Mutating a nanobody against a Nocardiopsis acyl carrier protein

The starting design is a nanobody (VHH) modelled against an acyl carrier protein from Nocardiopsis. CDR1 lies along the target's C-terminal end, CDR2 reaches both that tail and a nearby helix end, and CDR3 covers the spot where the first and last helices meet. All structures and binding effects here come from computation, not experiment.

Target: MSATQDLFFDIFSTVAGVPLEELATDATLDSLDVDSLLLIELTVAVQKRTGVVIEETDMVPEATLGEIVALLDKQLQEA

Starting nanobody: EVQLVESGGGLVQAGGSLRLSCVASGIILSKSATAWYRQPPGNERDWVATIRGDSPNYADSVKGRFTVSRDNAKNTLYLQMNSLEPEDTATYYCWDYGREIWGQGTLVTVSS

This is the structural model for those sequences.
Amino acid sequence: MSATQDLFFDIFSTVAGVPLEELATDATLDSLDVDSLLLIELTVAVQKRTGVVIEETDMVPEATLGEIVALLDKQLQEA
Amino acid sequence: EVQLVESGGGLVQAGGSLRLSCVASGIILSKSATAWYRQPPGNERDWVATIRGDSPNYADSVKGRFTVSRDNAKNTLYLQMNSLEPEDTATYYCWDYGREIWGQGTLVTVSS
């Protein structure tokens, strides 16, 4: 488990109020009932913690947490 | 060999200051995001600060008291810690996202 996954899952858990142990890399945003307000809050929290701006077009309902982690990880590795 | 080496920890009174250093070898810190984390005794490792390019970001608990910076010529990440509190007692680690490596850690103890 990467530090990037730990970071994003911690942010997600804090913002969405979902216990860390209930998060899985194959869970979709839709399956976790993420609405548009929560997406904005997640994006803002990620930017505040990392400086990375995730495009809203990458935060679609069928996206998995693992796919978002991979996108974030690529941006952090390539500063 | 790729390595991160933290230093600068020690015992300090509440209200005091310390400056931590993380010297990198075998990697170029400016090419990736780098971060400070801390692990309080008996607890999980917590995020403290990240710097990506020239943009620092901080955990709410340290904003206004801690400053992260990087000296590219020395390939060194710094954490300036001011107004230290007993709750800041922890082992401090630097992390490099580019190579996904941790340093060995440096212990900071803040006494009341």
């Amino acid at each position: 488990m990467s530090a990037t996954q730990d970071l994003f899952f911690d942010i997600f858990s804090t913002v969405a109020g979902v216990p860390l142990e209930e998060l899985a890399t194959d869970a979709t945003l839709d399956s976790l009932d993420v609405d548009s307000l929560l997406l904005i809050e997640l994006t803002v929290a990620v930017q505040k913690r990392t400086g990375v701006v995730i495009e809203e077009t990458d935060m679609v309902p069928e996206a998995t947490l693992g796919e978002i982690v991979a996108l974030l990880d690529k941006q952090l590795q390539e500063a | 060999e790729v390595q991160l080496v933290e230093s600068g920890g020690g015992l300090v009174q509440a209200g005091g200051s310390l400056r931590l250093s993380c010297v990198a070898s075998g990697i170029i810190l400016s090419k990736s995001a780098t971060a400070w984390y801390r692990q309080p005794p008996g607890n999980e490792r917590d995020w403290v600060a990240t710097i990506r390019g020239d943009s620092p970001n901080y955990a709410d608990s340290v904003k206004g008291r801690f400053t992260v910076s990087r000296d590219n010529a020395k390939n060194t990440l710094y954490l300036q810690m001011n107004s230290l509190e007993p709750e800041d007692t922890a082992t401090y680690y630097c992390w490099d996202y580019g190579r996904e490596i941790w340093g060995q850690g440096t212990l900071v103890t803040v006494s009341s």

Numbering is sequential along each chain. Mutations are always in the nanobody, and each round builds on the baseline, meaning the best design so far.

Round 1 is K31E in CDR1, where the lysine makes a backbone-to-backbone hydrogen bond with target A79. Binding-wise, the variant is predicted to be about unchanged, so K31 stays. Glutamate keeps the same bond, and a main-chain contact probably cares little about side-chain charge.

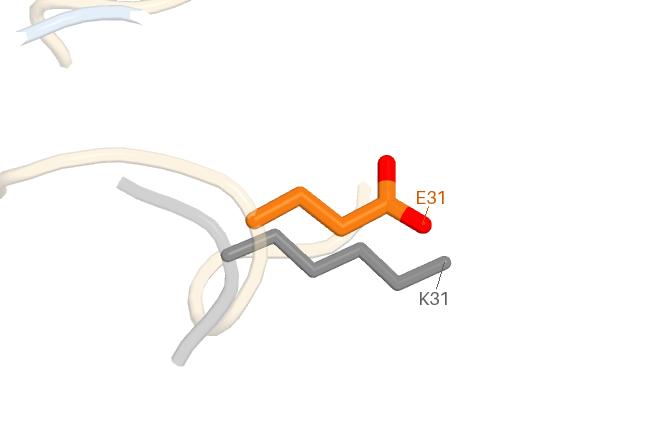
K31E, with the old side chain in gray and the new one in orange; target residues, blue in these close-ups, are too distant to appear here. Dashes in these pictures mark polar contacts in a single prediction; the text goes by what most predictions agree on, which may be fewer bonds.

Round 2 is T50V in CDR2. The nanobody's threonine hydrogen-bonds to the backbone of target R49. Predicted affinity falls below the baseline, and the variant has no reliable pose. Valine has nearly the same shape but no hydroxyl, so losing that bond is the likely cost.

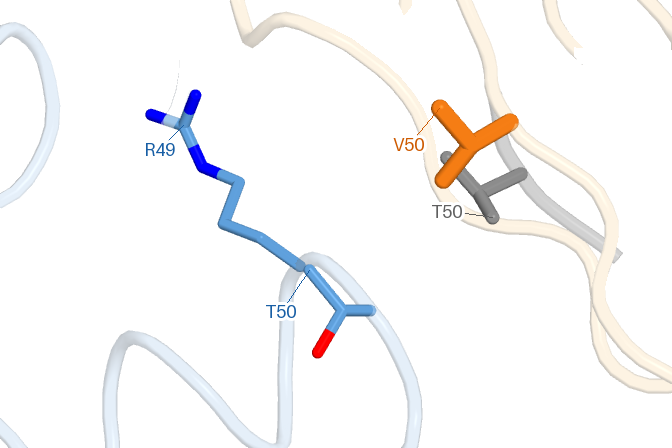
Nanobody T50V beside target R49 and T50.

Round 3 tries A33I in CDR1. The alanine rests against target L76 and shares a backbone hydrogen bond with it. This one is a drop, as it is expected to bind worse. Its placement is uncertain, but a bulky branched residue may not fit where the backbones come so close.

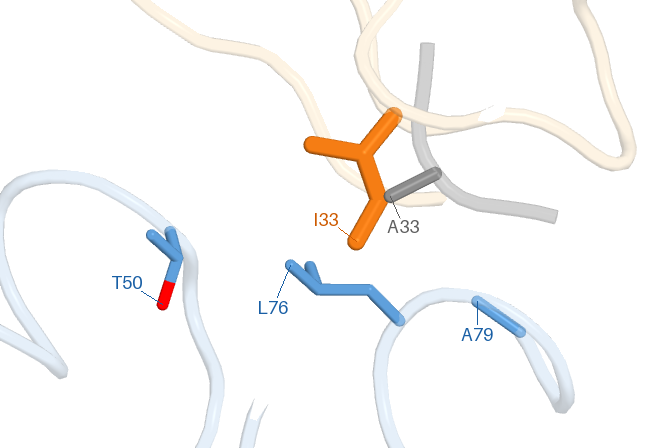
A33I with target T50, L76 and A79.

Round 4 puts G98D into CDR3, at a glycine that only grazes target Q77. The computed consequence is weaker binding. No dependable pose emerges; the loop may need glycine's flexibility or its lack of bulk.

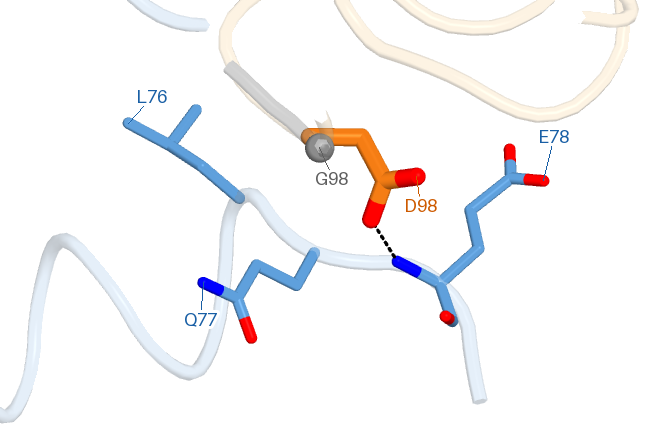
G98D with target L76, Q77 and E78.

Round 5 is W95L in CDR3, where tryptophan sits against target A3 in the first helix. Predicted binding improves, and L95 joins the baseline. Leucine still touches A3. Elsewhere, framework Y37 gains a hydrogen bond to target R49, Y97 reaches target L7, and E100 meets target S2 while losing its bond to target Q77. The smaller hydrophobe plausibly lets the surrounding surfaces settle together.

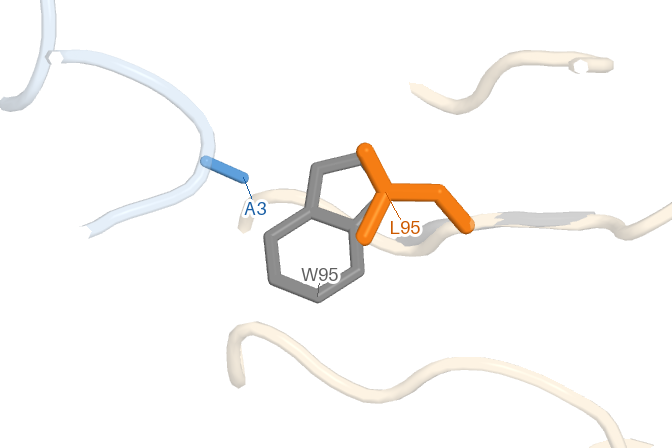
W95L next to target A3.

Round 6 tries R52K in CDR2. The arginine lies against target V52 and A79 and hydrogen-bonds to target Q75, including its backbone. Modelled affinity is diminished, with no trustworthy pose. Lysine keeps the charge but may be unable to reproduce the guanidinium group's bonds to Q75.

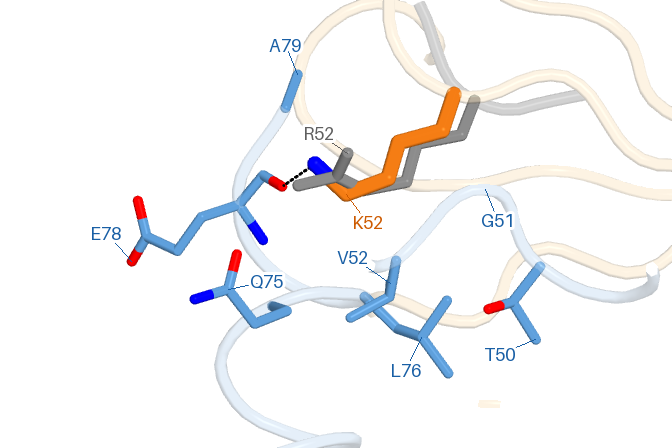
R52K among target T50, G51, V52, Q75, L76, E78 and A79.

Round 7 is G98S, again at the glycine brushing target Q77. It is dropped for weaker predicted binding, and its pose is unresolved. Since small, neutral serine also loses, aspartate's charge is unlikely to be the whole story, and space or backbone geometry looks more relevant.

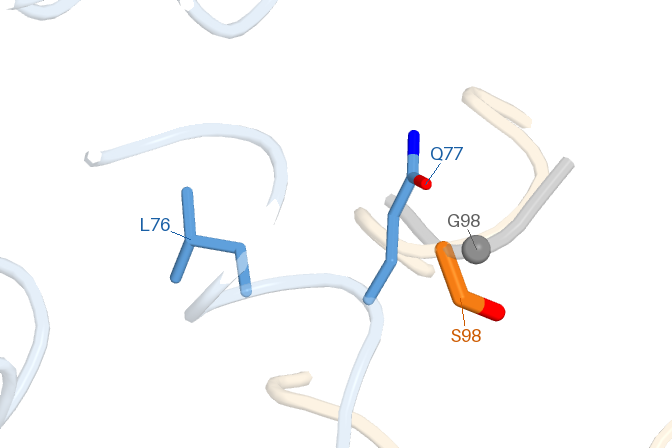
G98S with target L76 and Q77.

Round 8 combines N57I in CDR2 with E100R in CDR3. N57 leans on target K48 and R49. E100 touches target S2, hydrogen-bonds to the backbone of target A3, and sits near the like charge of target D73. What follows is a large predicted loss of binding. Arginine might seem a natural partner for D73, but without a credible pose or separate variants, neither mutation can be singled out.

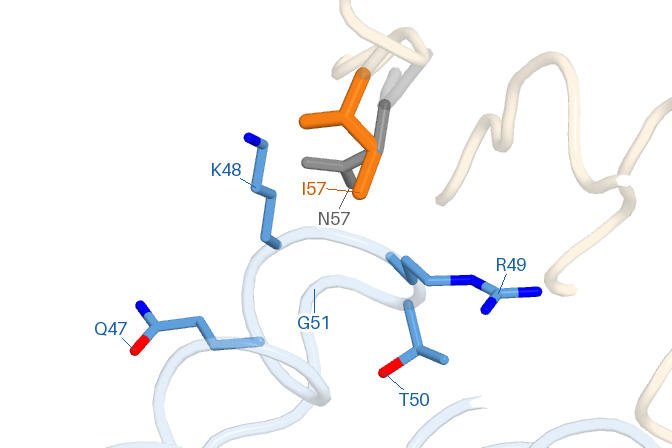
N57I beside target Q47, K48, R49, T50 and G51.

Round 9 pairs S32F in CDR1 with E100N. S32 contacts target Q77, and E100 is still by target S2, A3 and D73. Binding is predicted to be impaired, and the complex cannot be placed with confidence. Phenylalanine could crowd the tail, or asparagine could be a poorer partner for the helix start; the pair doesn't tell us which.

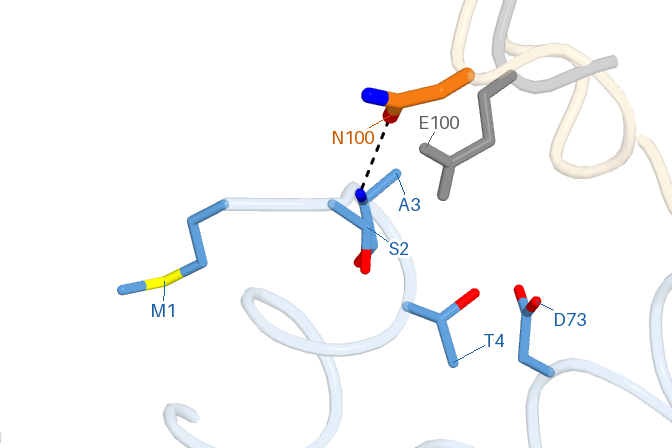
E100N with target M1, S2, A3, T4 and D73.

Round 10 makes two CDR3 mutations, Y97F and E100D. Y97 covers target A3, L7 and L76, while E100 has the same neighbours as before. Computed affinity rises over the baseline, and both are carried forward. F97 keeps the tyrosine's contacts and adds target T4. D100 holds on to S2 and the A3 backbone but is no longer close to D73. A less polar ring on a hydrophobic patch and reduced repulsion are both plausible, though the credit can't be divided.

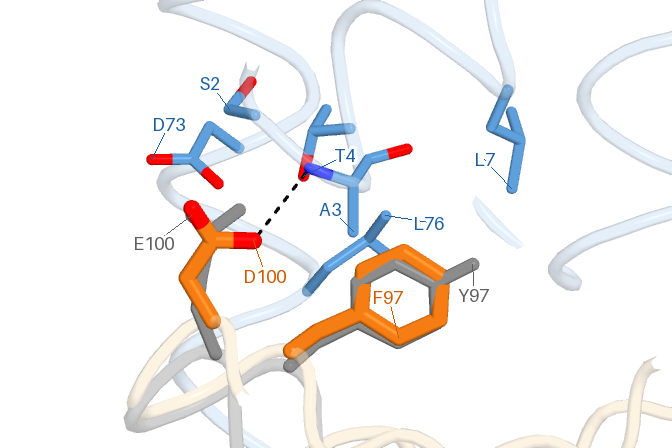
Y97F and E100D with target S2, A3, T4, L7, D73 and L76.

Round 11 is N57Y, replacing the asparagine against target K48 and R49. It is a keeper, predicted to bind better, and enters the baseline. Tyrosine gives up K48 and spreads over target R49, T50 and G51. The flat ring probably suits this turn out of the helix, where glycine leaves the backbone accessible.

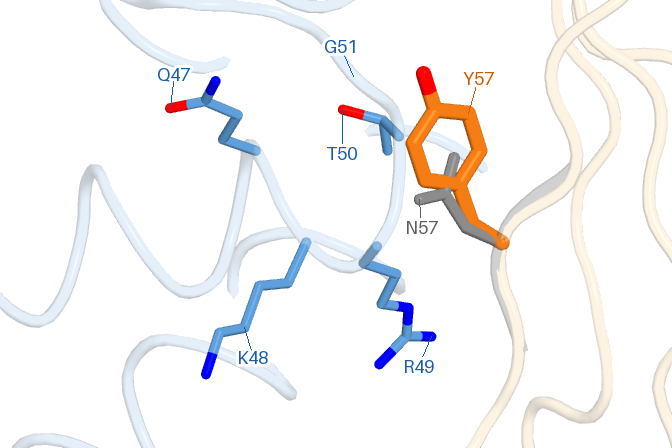
N57Y beside target Q47, K48, R49, T50 and G51.

Round 12 tries F97L, at the ring spanning target A3, T4, L7 and L76. The modelled result is weaker binding. Leucine keeps A3 and L76 but loses L7, and meets T4 through a backbone hydrogen bond. New bonds link R52 to target G51, and G98 and R99 to target Q77. However, K31 loses target A79, S32 loses Q77, and L95 loses A3. Leucine seems too small to fill the patch and hold the arrangement in place.

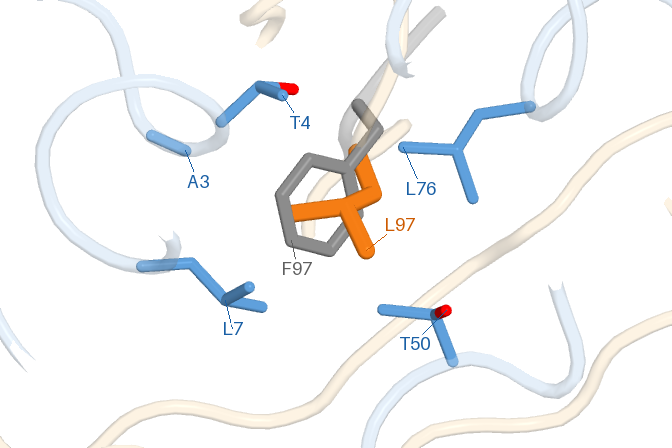
F97L with target A3, T4, L7, T50 and L76.

Round 13 returns to R52K. In the current baseline, the arginine touches target V52 and A79 but no longer bonds to target Q75. Predicted binding is essentially unchanged, and R52 stays. Lysine lies against target V52 and L76. The contrast with round 6 suggests that arginine has the advantage when its hydrogen bonds are in use, while either long side chain can do the packing.

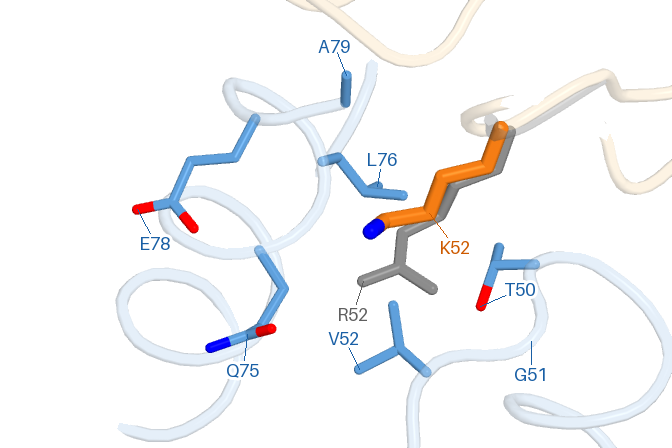
R52K in the updated baseline, among target T50, G51, V52, Q75, L76, E78 and A79.

Round 14 is Y57V, at the tyrosine over target R49, T50 and G51. Predicted affinity drops sharply from the baseline. Valine retains R49 and T50 but misses G51, which suggests that reach and a broad face matter more than hydrophobicity alone.

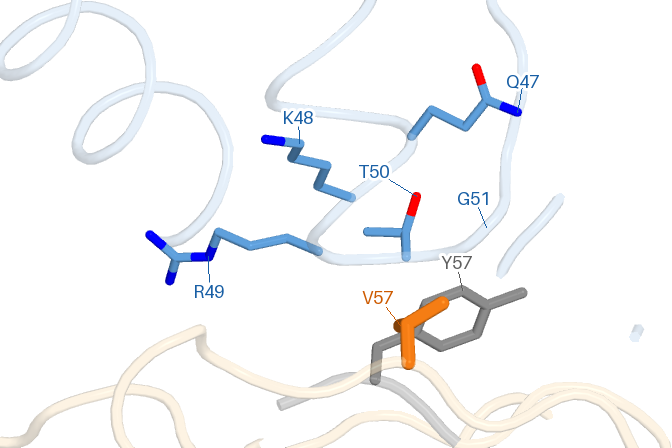
Y57V beside target Q47, K48, R49, T50 and G51.

Round 15 tries S30A in CDR1, where serine makes only glancing contact with target A79. No gain and no loss is the prediction, so S30 remains. Alanine is just as peripheral, and the hydroxyl apparently contributes little.

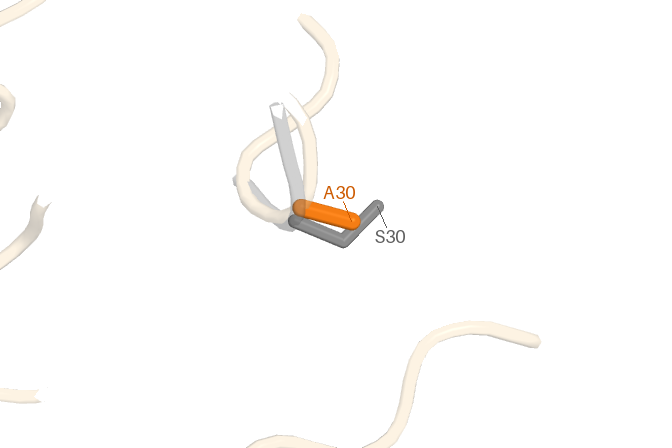
S30A, with no target residue near enough to draw.

Round 16 is F97Q, again at the ring on target A3, T4, L7 and L76. A large impairment of binding is computed. Glutamine touches L76 and forms hydrogen bonds with A3 and T4, but leaves L7. G98 gains a bond to target Q77 and W102 reaches A3, while K31 and S32 lose their holds on the tail. As with leucine, extra hydrogen bonds don't seem to make up for the ring.

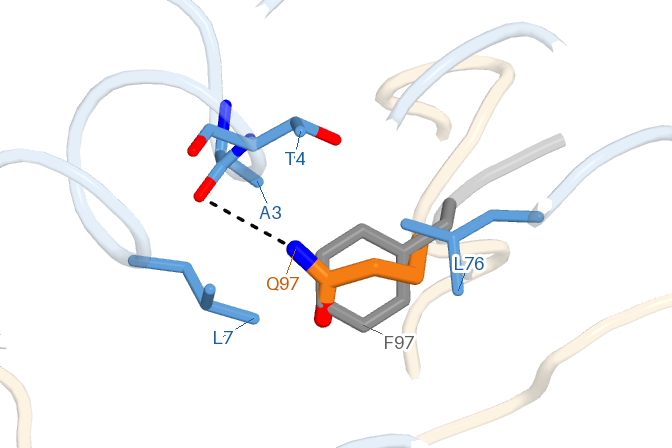
F97Q with target A3, T4, L7 and L76.

Round 17 tries A33V, at the alanine that contacts target L76 and bonds to its backbone. Binding-wise, the variant is predicted to be far worse. Valine touches target L76 and A79, but the backbone bond is gone. K31 and R52 also lose A79, and S32 loses target Q77. Branching here probably pushes the tail out of position, which would also account for isoleucine.

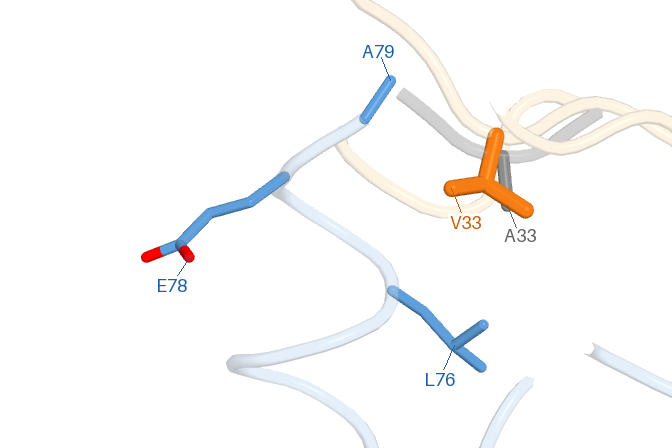
A33V with target L76, E78 and A79.

The best design overall is the round 11 baseline, carrying N57Y, W95L, Y97F and E100D. It has a confidently modelled interface and is predicted to bind far better than the start.

Final nanobody: EVQLVESGGGLVQAGGSLRLSCVASGIILSKSATAWYRQPPGNERDWVATIRGDSPYYADSVKGRFTVSRDNAKNTLYLQMNSLEPEDTATYYCLDFGRDIWGQGTLVTVSS

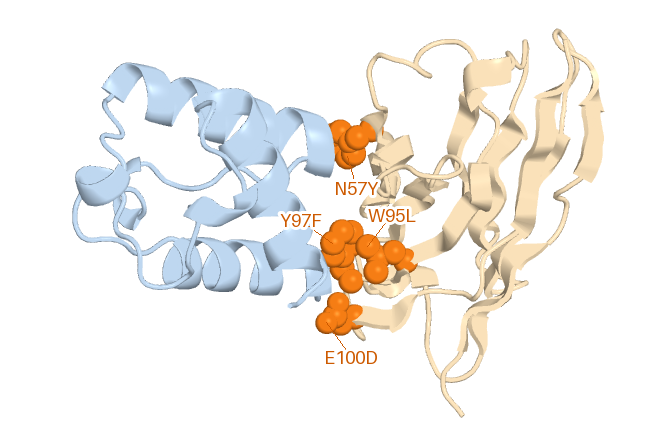
The final complex, with the target in pale blue, the nanobody in pale orange and the mutated side chains as orange spheres.

For this target, the predictions favor an aromatic ring at nanobody position 97, across target A3, T4, L7 and L76, with leucine rather than tryptophan at 95. They favor tyrosine at 57 over the target's R49 to G51 turn, and a hydroxyl at 50 for the R49 backbone, with framework Y37 and W47 also engaging R49. Alanine at 33 keeps the backbone pairing with the target's tail, and 98 does best as glycine. Aspartate at 100 fits the start of the first helix, although it is only tested alongside F97.

Arginine is the safer choice at 52, while 30 and 31 tolerate the swaps tried. The things to avoid are branched residues at 33, valine at 50 or 57, added side chains at 98, and trading the ring at 97 for something smaller or polar.